User: The target is elongation factor Ts from Bacillota, possibly a single domain. How does the starting minibinder sit on it?

Target: MGGRIGVLTVVEGSTDEEAARDVAMHIAAINPKYVSSEQVSEEEINHEREVLKQQALNEGKPENIVEKMVEGRLRKYLQEICAVDQDFVKNPDVTVEAFLKTKGGKLVDFVRYEVGEGMEKTRRKLCG

Starting binder: GSGENKNYRWELEERDGKWYIRFQEKHMPPIDLEANSKEELIEMLRHFEPDYPEVIDDILEYLQQ

A model of the two together, with the target as the first chain:
């Protein structure tokens, strides 16, 4: 049996089970790190901001626009790692948060894992 | 000048010899730029193309007219 992606979600509110499964499929496909930007520490945000600033300067971007570019890139980074802020894979016109809100729901937590032959063991052997 | 569709919007104004633009694409935050010439504005805009590809292409096409 090959590895399979499993996702368990915690949705508060009156959401149907189909909506919860659709969001679980989204999380399985996209692999976000967090539910929302509220879970990202100020330390991680500030670290990423500095990384993005150094990248822009190393690319030769003018100092007068670097701060504006970094703010935009930081927002994009947070969108890429936070489930609720991602464009919903089933309907990219809305975010995951907006989709769940139409169902009266809010994503509070999730767990994404790989079963079968084990994602952790497979990935670590590739590094070794 | 201005442009808008479901994916982006932008507004450009020339005032007292200075150029002001605001642009936004998808769910990204809006960016405000000001420049002392059209050429300077174009140079600044080119740096944003990787992050705002569709709106910047539209703005640059407009500025070439």
């Amino acid at each position: 049996m090959g590895g399979r992606i499993g996702v368990l979600t915690v949705v508060e509110g009156s959401t149907d089970e189909e909506a919860a499964r659709d969001v679980a499929m989204h999380i399985a496909a996209i692999n976000p790190k967090y539910v929302s930007s509220e879970q990202v520490s100020e330390e991680e945000i500030n670290h990423e901001r500095e990384v993005l600033k150094q990248q822009a300067l190393n690319e030769g971007k003018p100092e007068n626009i670097v701060e504006k570019m970094v703010e935009g890139r930081l927002r994009k980074y947070l969108q890429e790692i936070c489930a609720v802020d991602q464009d919903f894979v089933k309907n990219p016109d809305v975010t995951v948060e907006a989709f769940l809100k139409t169902k009266g729901g809010k994503l509070v937590d999730f767990v994404r894992y790989e079963v079968g032959e084990g994602m952790e063991k497979t990935r670590r052997k590739l590094c070794g | 000048g201005s442009g808008e569709n479901k994916n982006y919007r932008w507004e450009l104004e020339e005032r007292d010899g200075k150029w002001y633009i605001r642009f936004q694409e998808k769910h990204m935050p809006p960016i405000d730029l000001e420049a002392n010439s059209k050429e300077e504005l174009i140079e600044m805009l080119r740096h944003f193309e990787p992050d705002y590809p569709e709106v910047i292409d539209d703005i640059l096409e407009y500025l070439q007219q």

Advisor: M44, H47 and F48 of the binder's first helix gather around target I65, and binder D51 forms a salt bridge with target R73. A binder loop carrying H27, M28 and P29 reaches target D87, K76, G72 and R75, while binder D32 and L33 meet target K68. All structures and binding effects here are computed predictions, not measurements.

User: What does changing the binder's Y to R at position 52 do?

Advisor: Y52, in a loop, only grazes target G72. The modelled interaction gets weaker, and no reliable pose emerges. Arginine may be unwelcome on this positively charged surface.

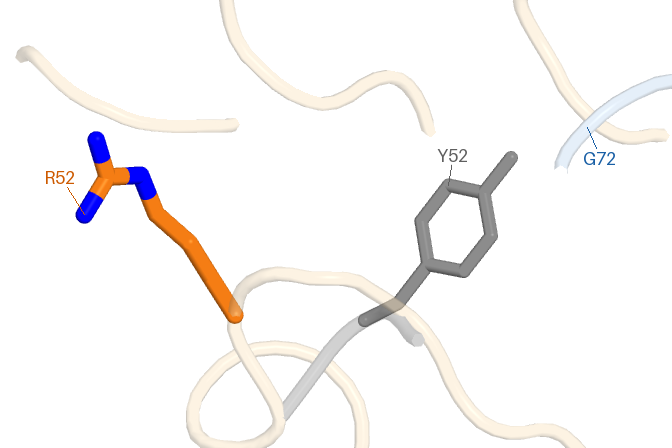
Y to R at 52, overlaid on the earlier pose near target G72, with the old side chain gray, the new orange and target residues blue. Dashes in these pictures mark polar contacts in a single prediction; only those that persist from model to model count as bonds in the text.

User: And P to E at 29, M to F at 44 and F to E at 48?

Advisor: P29 rests on target G72 and R75, M44 on I65, and F48 on I65, K68 and M69. The mutant comes out far behind in the prediction, with no dependable placement. Burying a charge at 48 could be costly, though no change is isolated.

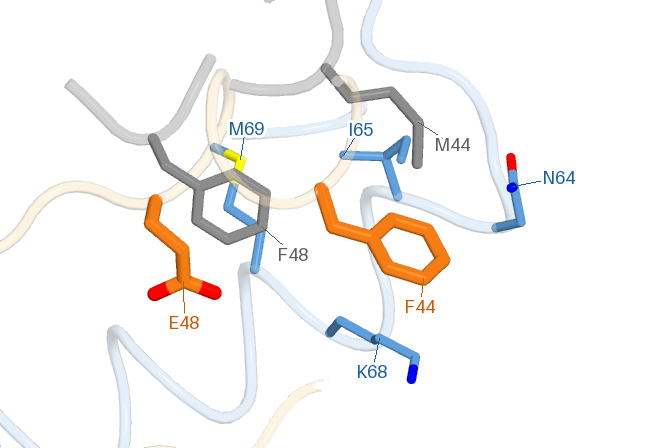
F to E at 48 and M to F at 44, near target I65, K68 and M69.

User: What about F to Y at 48 with D to T at 51?

Advisor: F48 covers the target's I65 patch, and D51 pairs with target R73. This is predicted to be very damaging, leaving the pose uncertain. An added hydroxyl and a lost charge may both contribute.

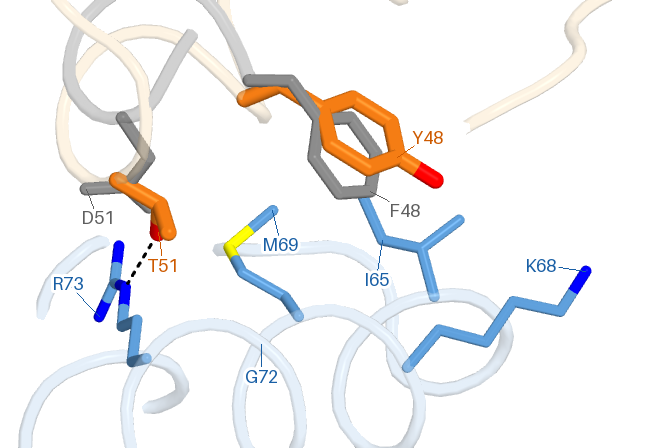
F to Y at 48 and D to T at 51, near target I65, M69 and R73.

User: M to L at 28?

Advisor: M28 lies against target K76. The modelled interaction gets much stronger, making this the baseline. Leucine keeps that contact, while binder H27 gains packing on target T95 and binder H47 a backbone hydrogen bond to target K61. The less flexible leucine may settle the loop.

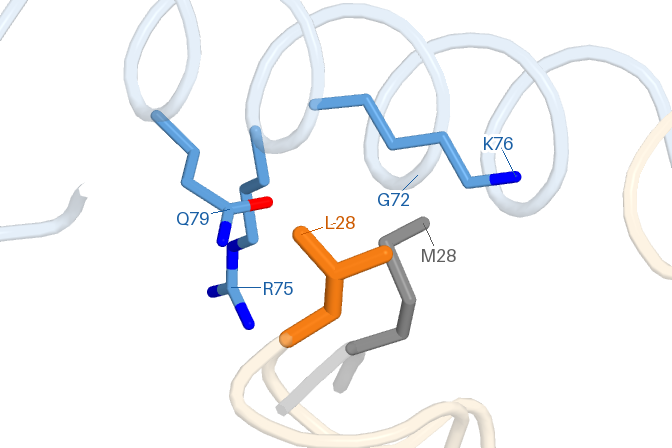
M to L at 28, near target R75, K76 and Q79.

User: P to Y at 30 with M to N at 44?

Advisor: P30 has no lasting contact, and M44 touches target I65. The mutant falls behind in the prediction. Y30 finds no partner and N44 still meets I65, where a polar amide perhaps fits less well.

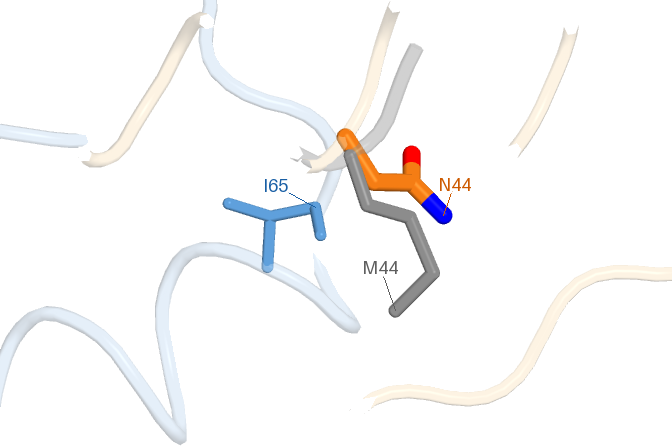
M to N at 44, beside target I65.

User: How about L to F at 28, F to Y at 48 and Y to E at 52?

Advisor: L28 and Y52 now both lean on target K76, and F48 on the I65 patch. The modelled interaction gets much weaker, without a trustworthy pose. The larger side chains at 28 and 48 might crowd the interface.

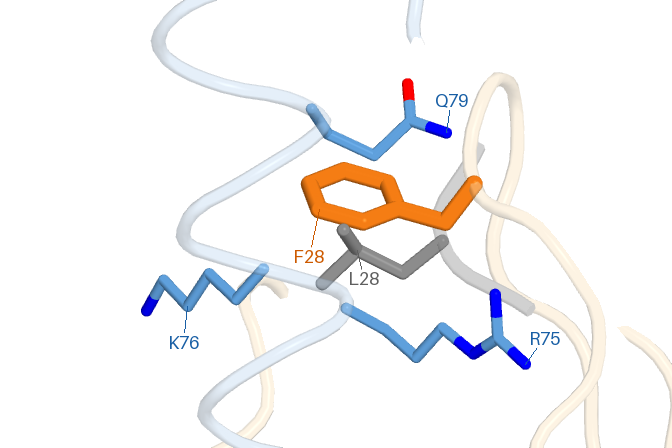
L to F at 28, near target R75, K76 and Q79.

User: H to L at 27, H to W at 47 and D to W at 51?

Advisor: H27 hydrogen-bonds to target D87, H47 contacts target K61, P62 and I65, and D51 holds target R73 and K76. The set is predicted to be severely damaging. No clear pose remains, plausibly because hydrophobic bulk replaces several polar partners.

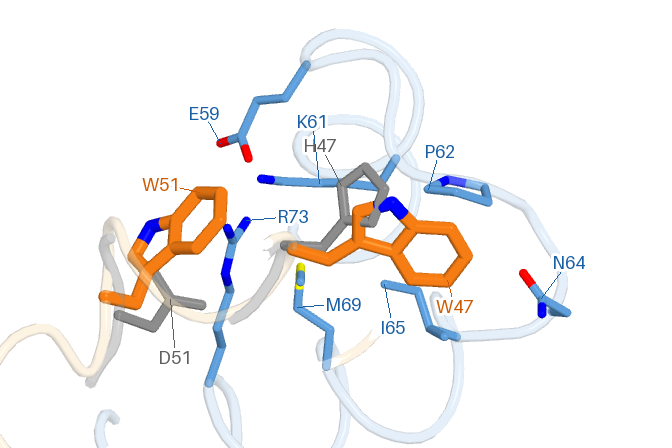
H to W at 47 and D to W at 51, overlaid on the earlier pose near target K61, I65 and R73.

User: E to R at 49, P to D at 50 and I to A at 59?

Advisor: None of these helix residues touches the target consistently. The mutant comes out ahead in the prediction and becomes the baseline. The replacements make no steady contacts either, so contacts don't explain the gain.

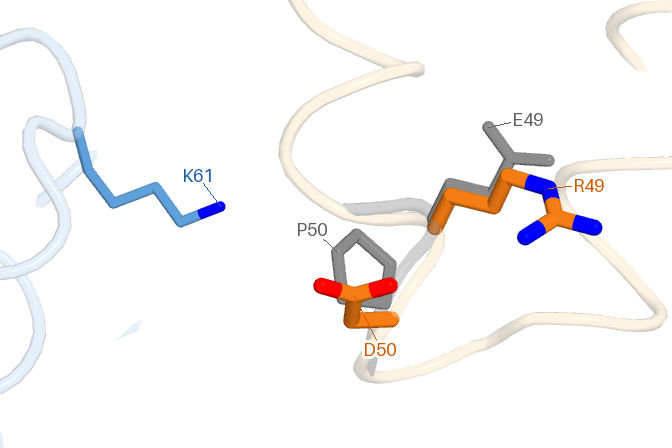
P to D at 50 and E to R at 49, near target K61.

User: Y to F at 20 with V to M at 55?

Advisor: Y20, in the third strand, and V55, in the second helix, lack stable target contacts. The pair is predicted to be advantageous and joins the baseline. Neither new residue engages the target, but binder L28 now reaches target Q79, suggesting an indirect effect.

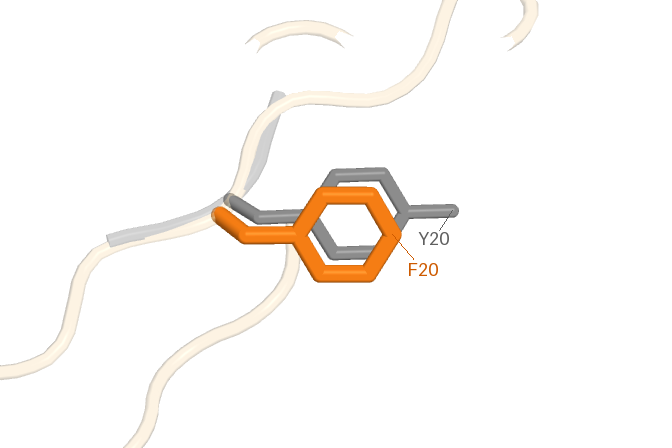
Y to F at 20, with no target residue close enough to draw.

User: What happens with E to D at 40, H to I at 47 and F to W at 48?

Advisor: E40 brushes target N64, while H47 and F48 flank target I65. The modelled interaction weakens. D40 has no steady partner, I47 keeps the backbone bond to target K61 but stops packing there, and W48 loses I65. The helix probably fits less snugly.

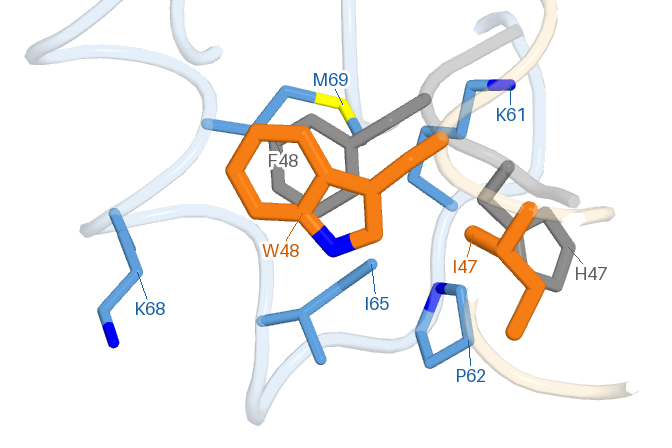
H to I at 47 and F to W at 48, near target K61, I65 and M69.

User: I to V at 31 with F to V at 48?

Advisor: I31, in the fourth strand, skims target K68 and G72, and F48 spans target I65, K68 and M69. This comes out behind in the prediction. V31 has no steady contact and V48 retains only M69, so valine seems too small for that patch.

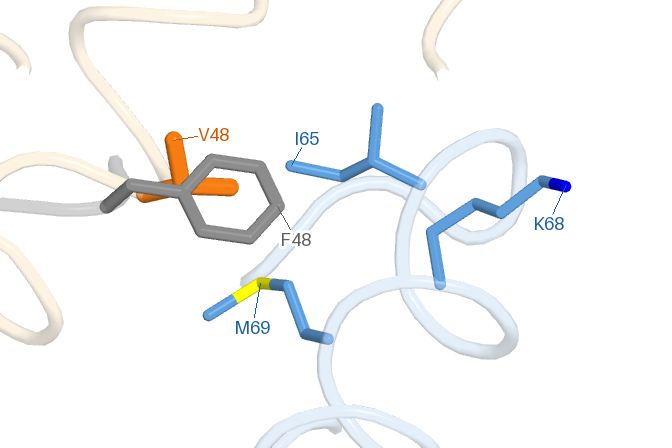
F to V at 48, near target I65, K68 and M69.

User: K to H at 26, L to Y at 28 and M to I at 44?

Advisor: K26 hydrogen-bonds to the backbone of target P92, L28 nestles against target R75, K76 and Q79, and M44 meets target I65. The combination is predicted to be damaging. H26 merely grazes target D93, Y28 loses R75 but hydrogen-bonds to Q79, and I44 keeps I65. The loop's losses may outweigh its new bond.

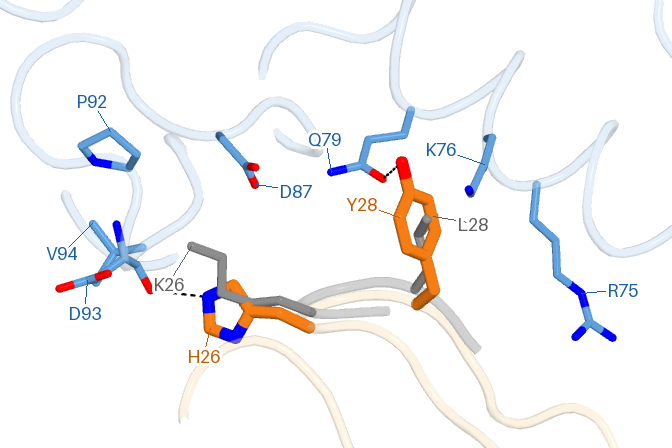
L to Y at 28 and K to H at 26, near target R75, Q79, P92 and D93.

User: D to Q at 32, L to G at 33 and D to A at 51?

Advisor: L33 rests on target K68, which D32 now only brushes, and D51 holds target R73 and K76. The prediction puts this mutant far behind. The binder relocates, with Q32 meeting target T9 and A20, G33 near target V7 and L8, and A51 near target R124 and L126. Losing both packing and a salt bridge probably undermines the original site.

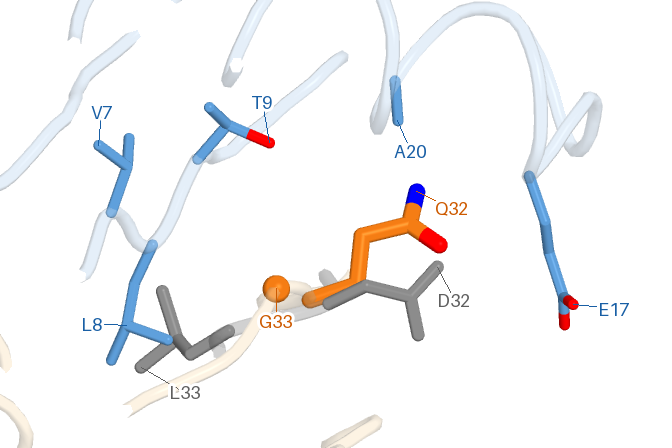
D to Q at 32 and L to G at 33, with the old binder overlaid on the new pose near target V7, T9 and A20.

User: E to I at 25?

Advisor: E25, in the third strand, forms a salt bridge with target K76. The modelled interaction gets weaker. Isoleucine finds no partner, and binder K26 and H27 lose their hydrogen bonds to target P92, D87 and D93. The bridge likely helps position that loop.

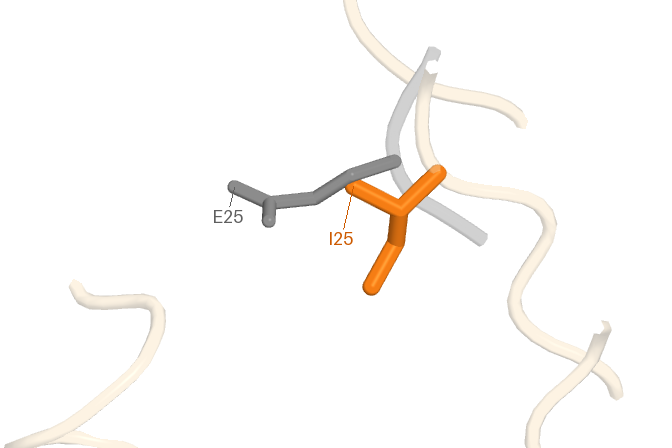
E to I at 25, with the old binder overlaid on the new pose and no target residue close enough to draw.

User: And D back to P at 50?

Advisor: In the current baseline, D50 forms a salt bridge with target K61. Reverting is predicted to be damaging. Proline hardly reaches K61, although binder P30 gains a backbone hydrogen bond to target R75. This suggests that aspartate contributes to the earlier gain, perhaps through its charge.

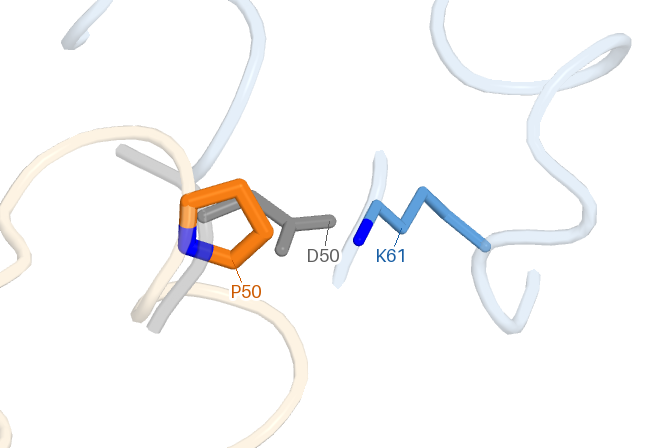
D to P at 50, beside target K61.

User: L to I at 28, I to Y at 31 and F to H at 48?

Advisor: L28 contacts target R75, K76 and Q79, I31 skims target K68 and G72, and F48 covers the I65 patch. The modelled interaction becomes far weaker, with no convincing pose. Altered branching at 28 or polarity at 48 could be responsible.

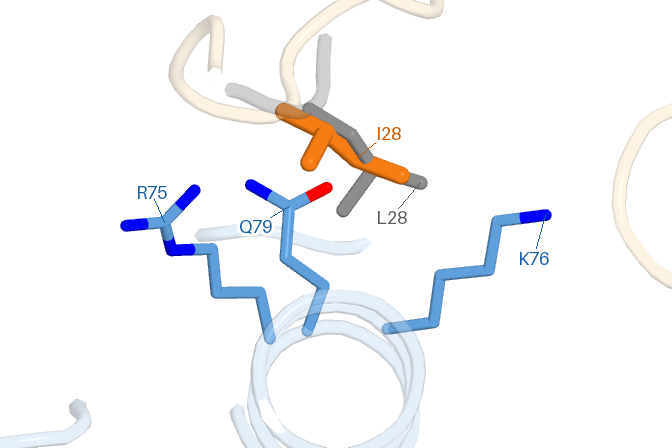
L to I at 28, near target R75, K76 and Q79.

User: P to N at 29 with I to A at 31?

Advisor: P29 presses on target R75, and I31 lightly touches target K68 and G72. The pair comes out behind in the prediction. N29 only brushes R75, A31 has no lasting contact, and binder H27 loses its bond to target D87. Proline's rigidity may support the loop.

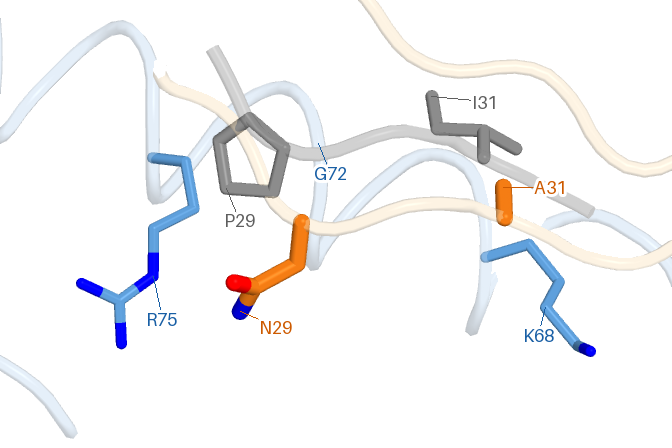
P to N at 29 and I to A at 31, near target K68, G72 and R75.

User: I to W at 31?

Advisor: I31 has just those light contacts with target K68 and G72. The change is predicted to be tolerated, coming out about level, so the baseline stays. W31 makes no steady contact. Binder D32 gains a salt bridge with K68 as binder L33 loses its packing there, and the two may cancel.

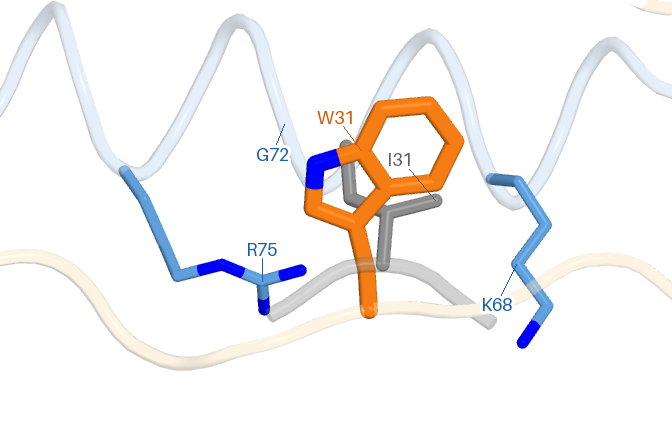
I to W at 31, near target K68, G72 and R75.

User: Which design is best overall, and what does this target want?

Advisor: The best carries M to L at 28, E to R at 49, P to D at 50, I to A at 59, Y to F at 20 and V to M at 55. It comes out far ahead of the start in the prediction, with a confidently modelled interface.

Final binder: GSGENKNYRWELEERDGKWFIRFQEKHLPPIDLEANSKEELIEMLRHFRDDYPEMIDDALEYLQQ

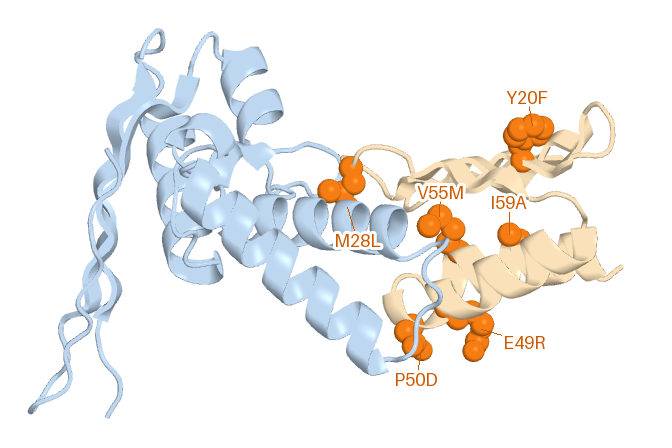
The final complex, with the target pale blue, the binder pale orange and side chains that differ from the start as orange spheres.

The predictions favor acidic binder residues facing the target's positive charges: E25 with K76, D50 with K61 and D51 with R73. In the binder's loop, they favor leucine at 28 against target R75, K76 and Q79, proline at 29, and K26 and H27 hydrogen-bonding to target P92, D87 and D93. Around target I65, K68 and M69, they favor packing from binder L33, M44, H47 and F48, with binder Y52 resting on target K76.

They disfavor removing the acids at 25 or 50 and placing arginine at 52. Every mutant replacing F48 also falls behind, though always alongside other changes, so keeping phenylalanine there is the cautious reading.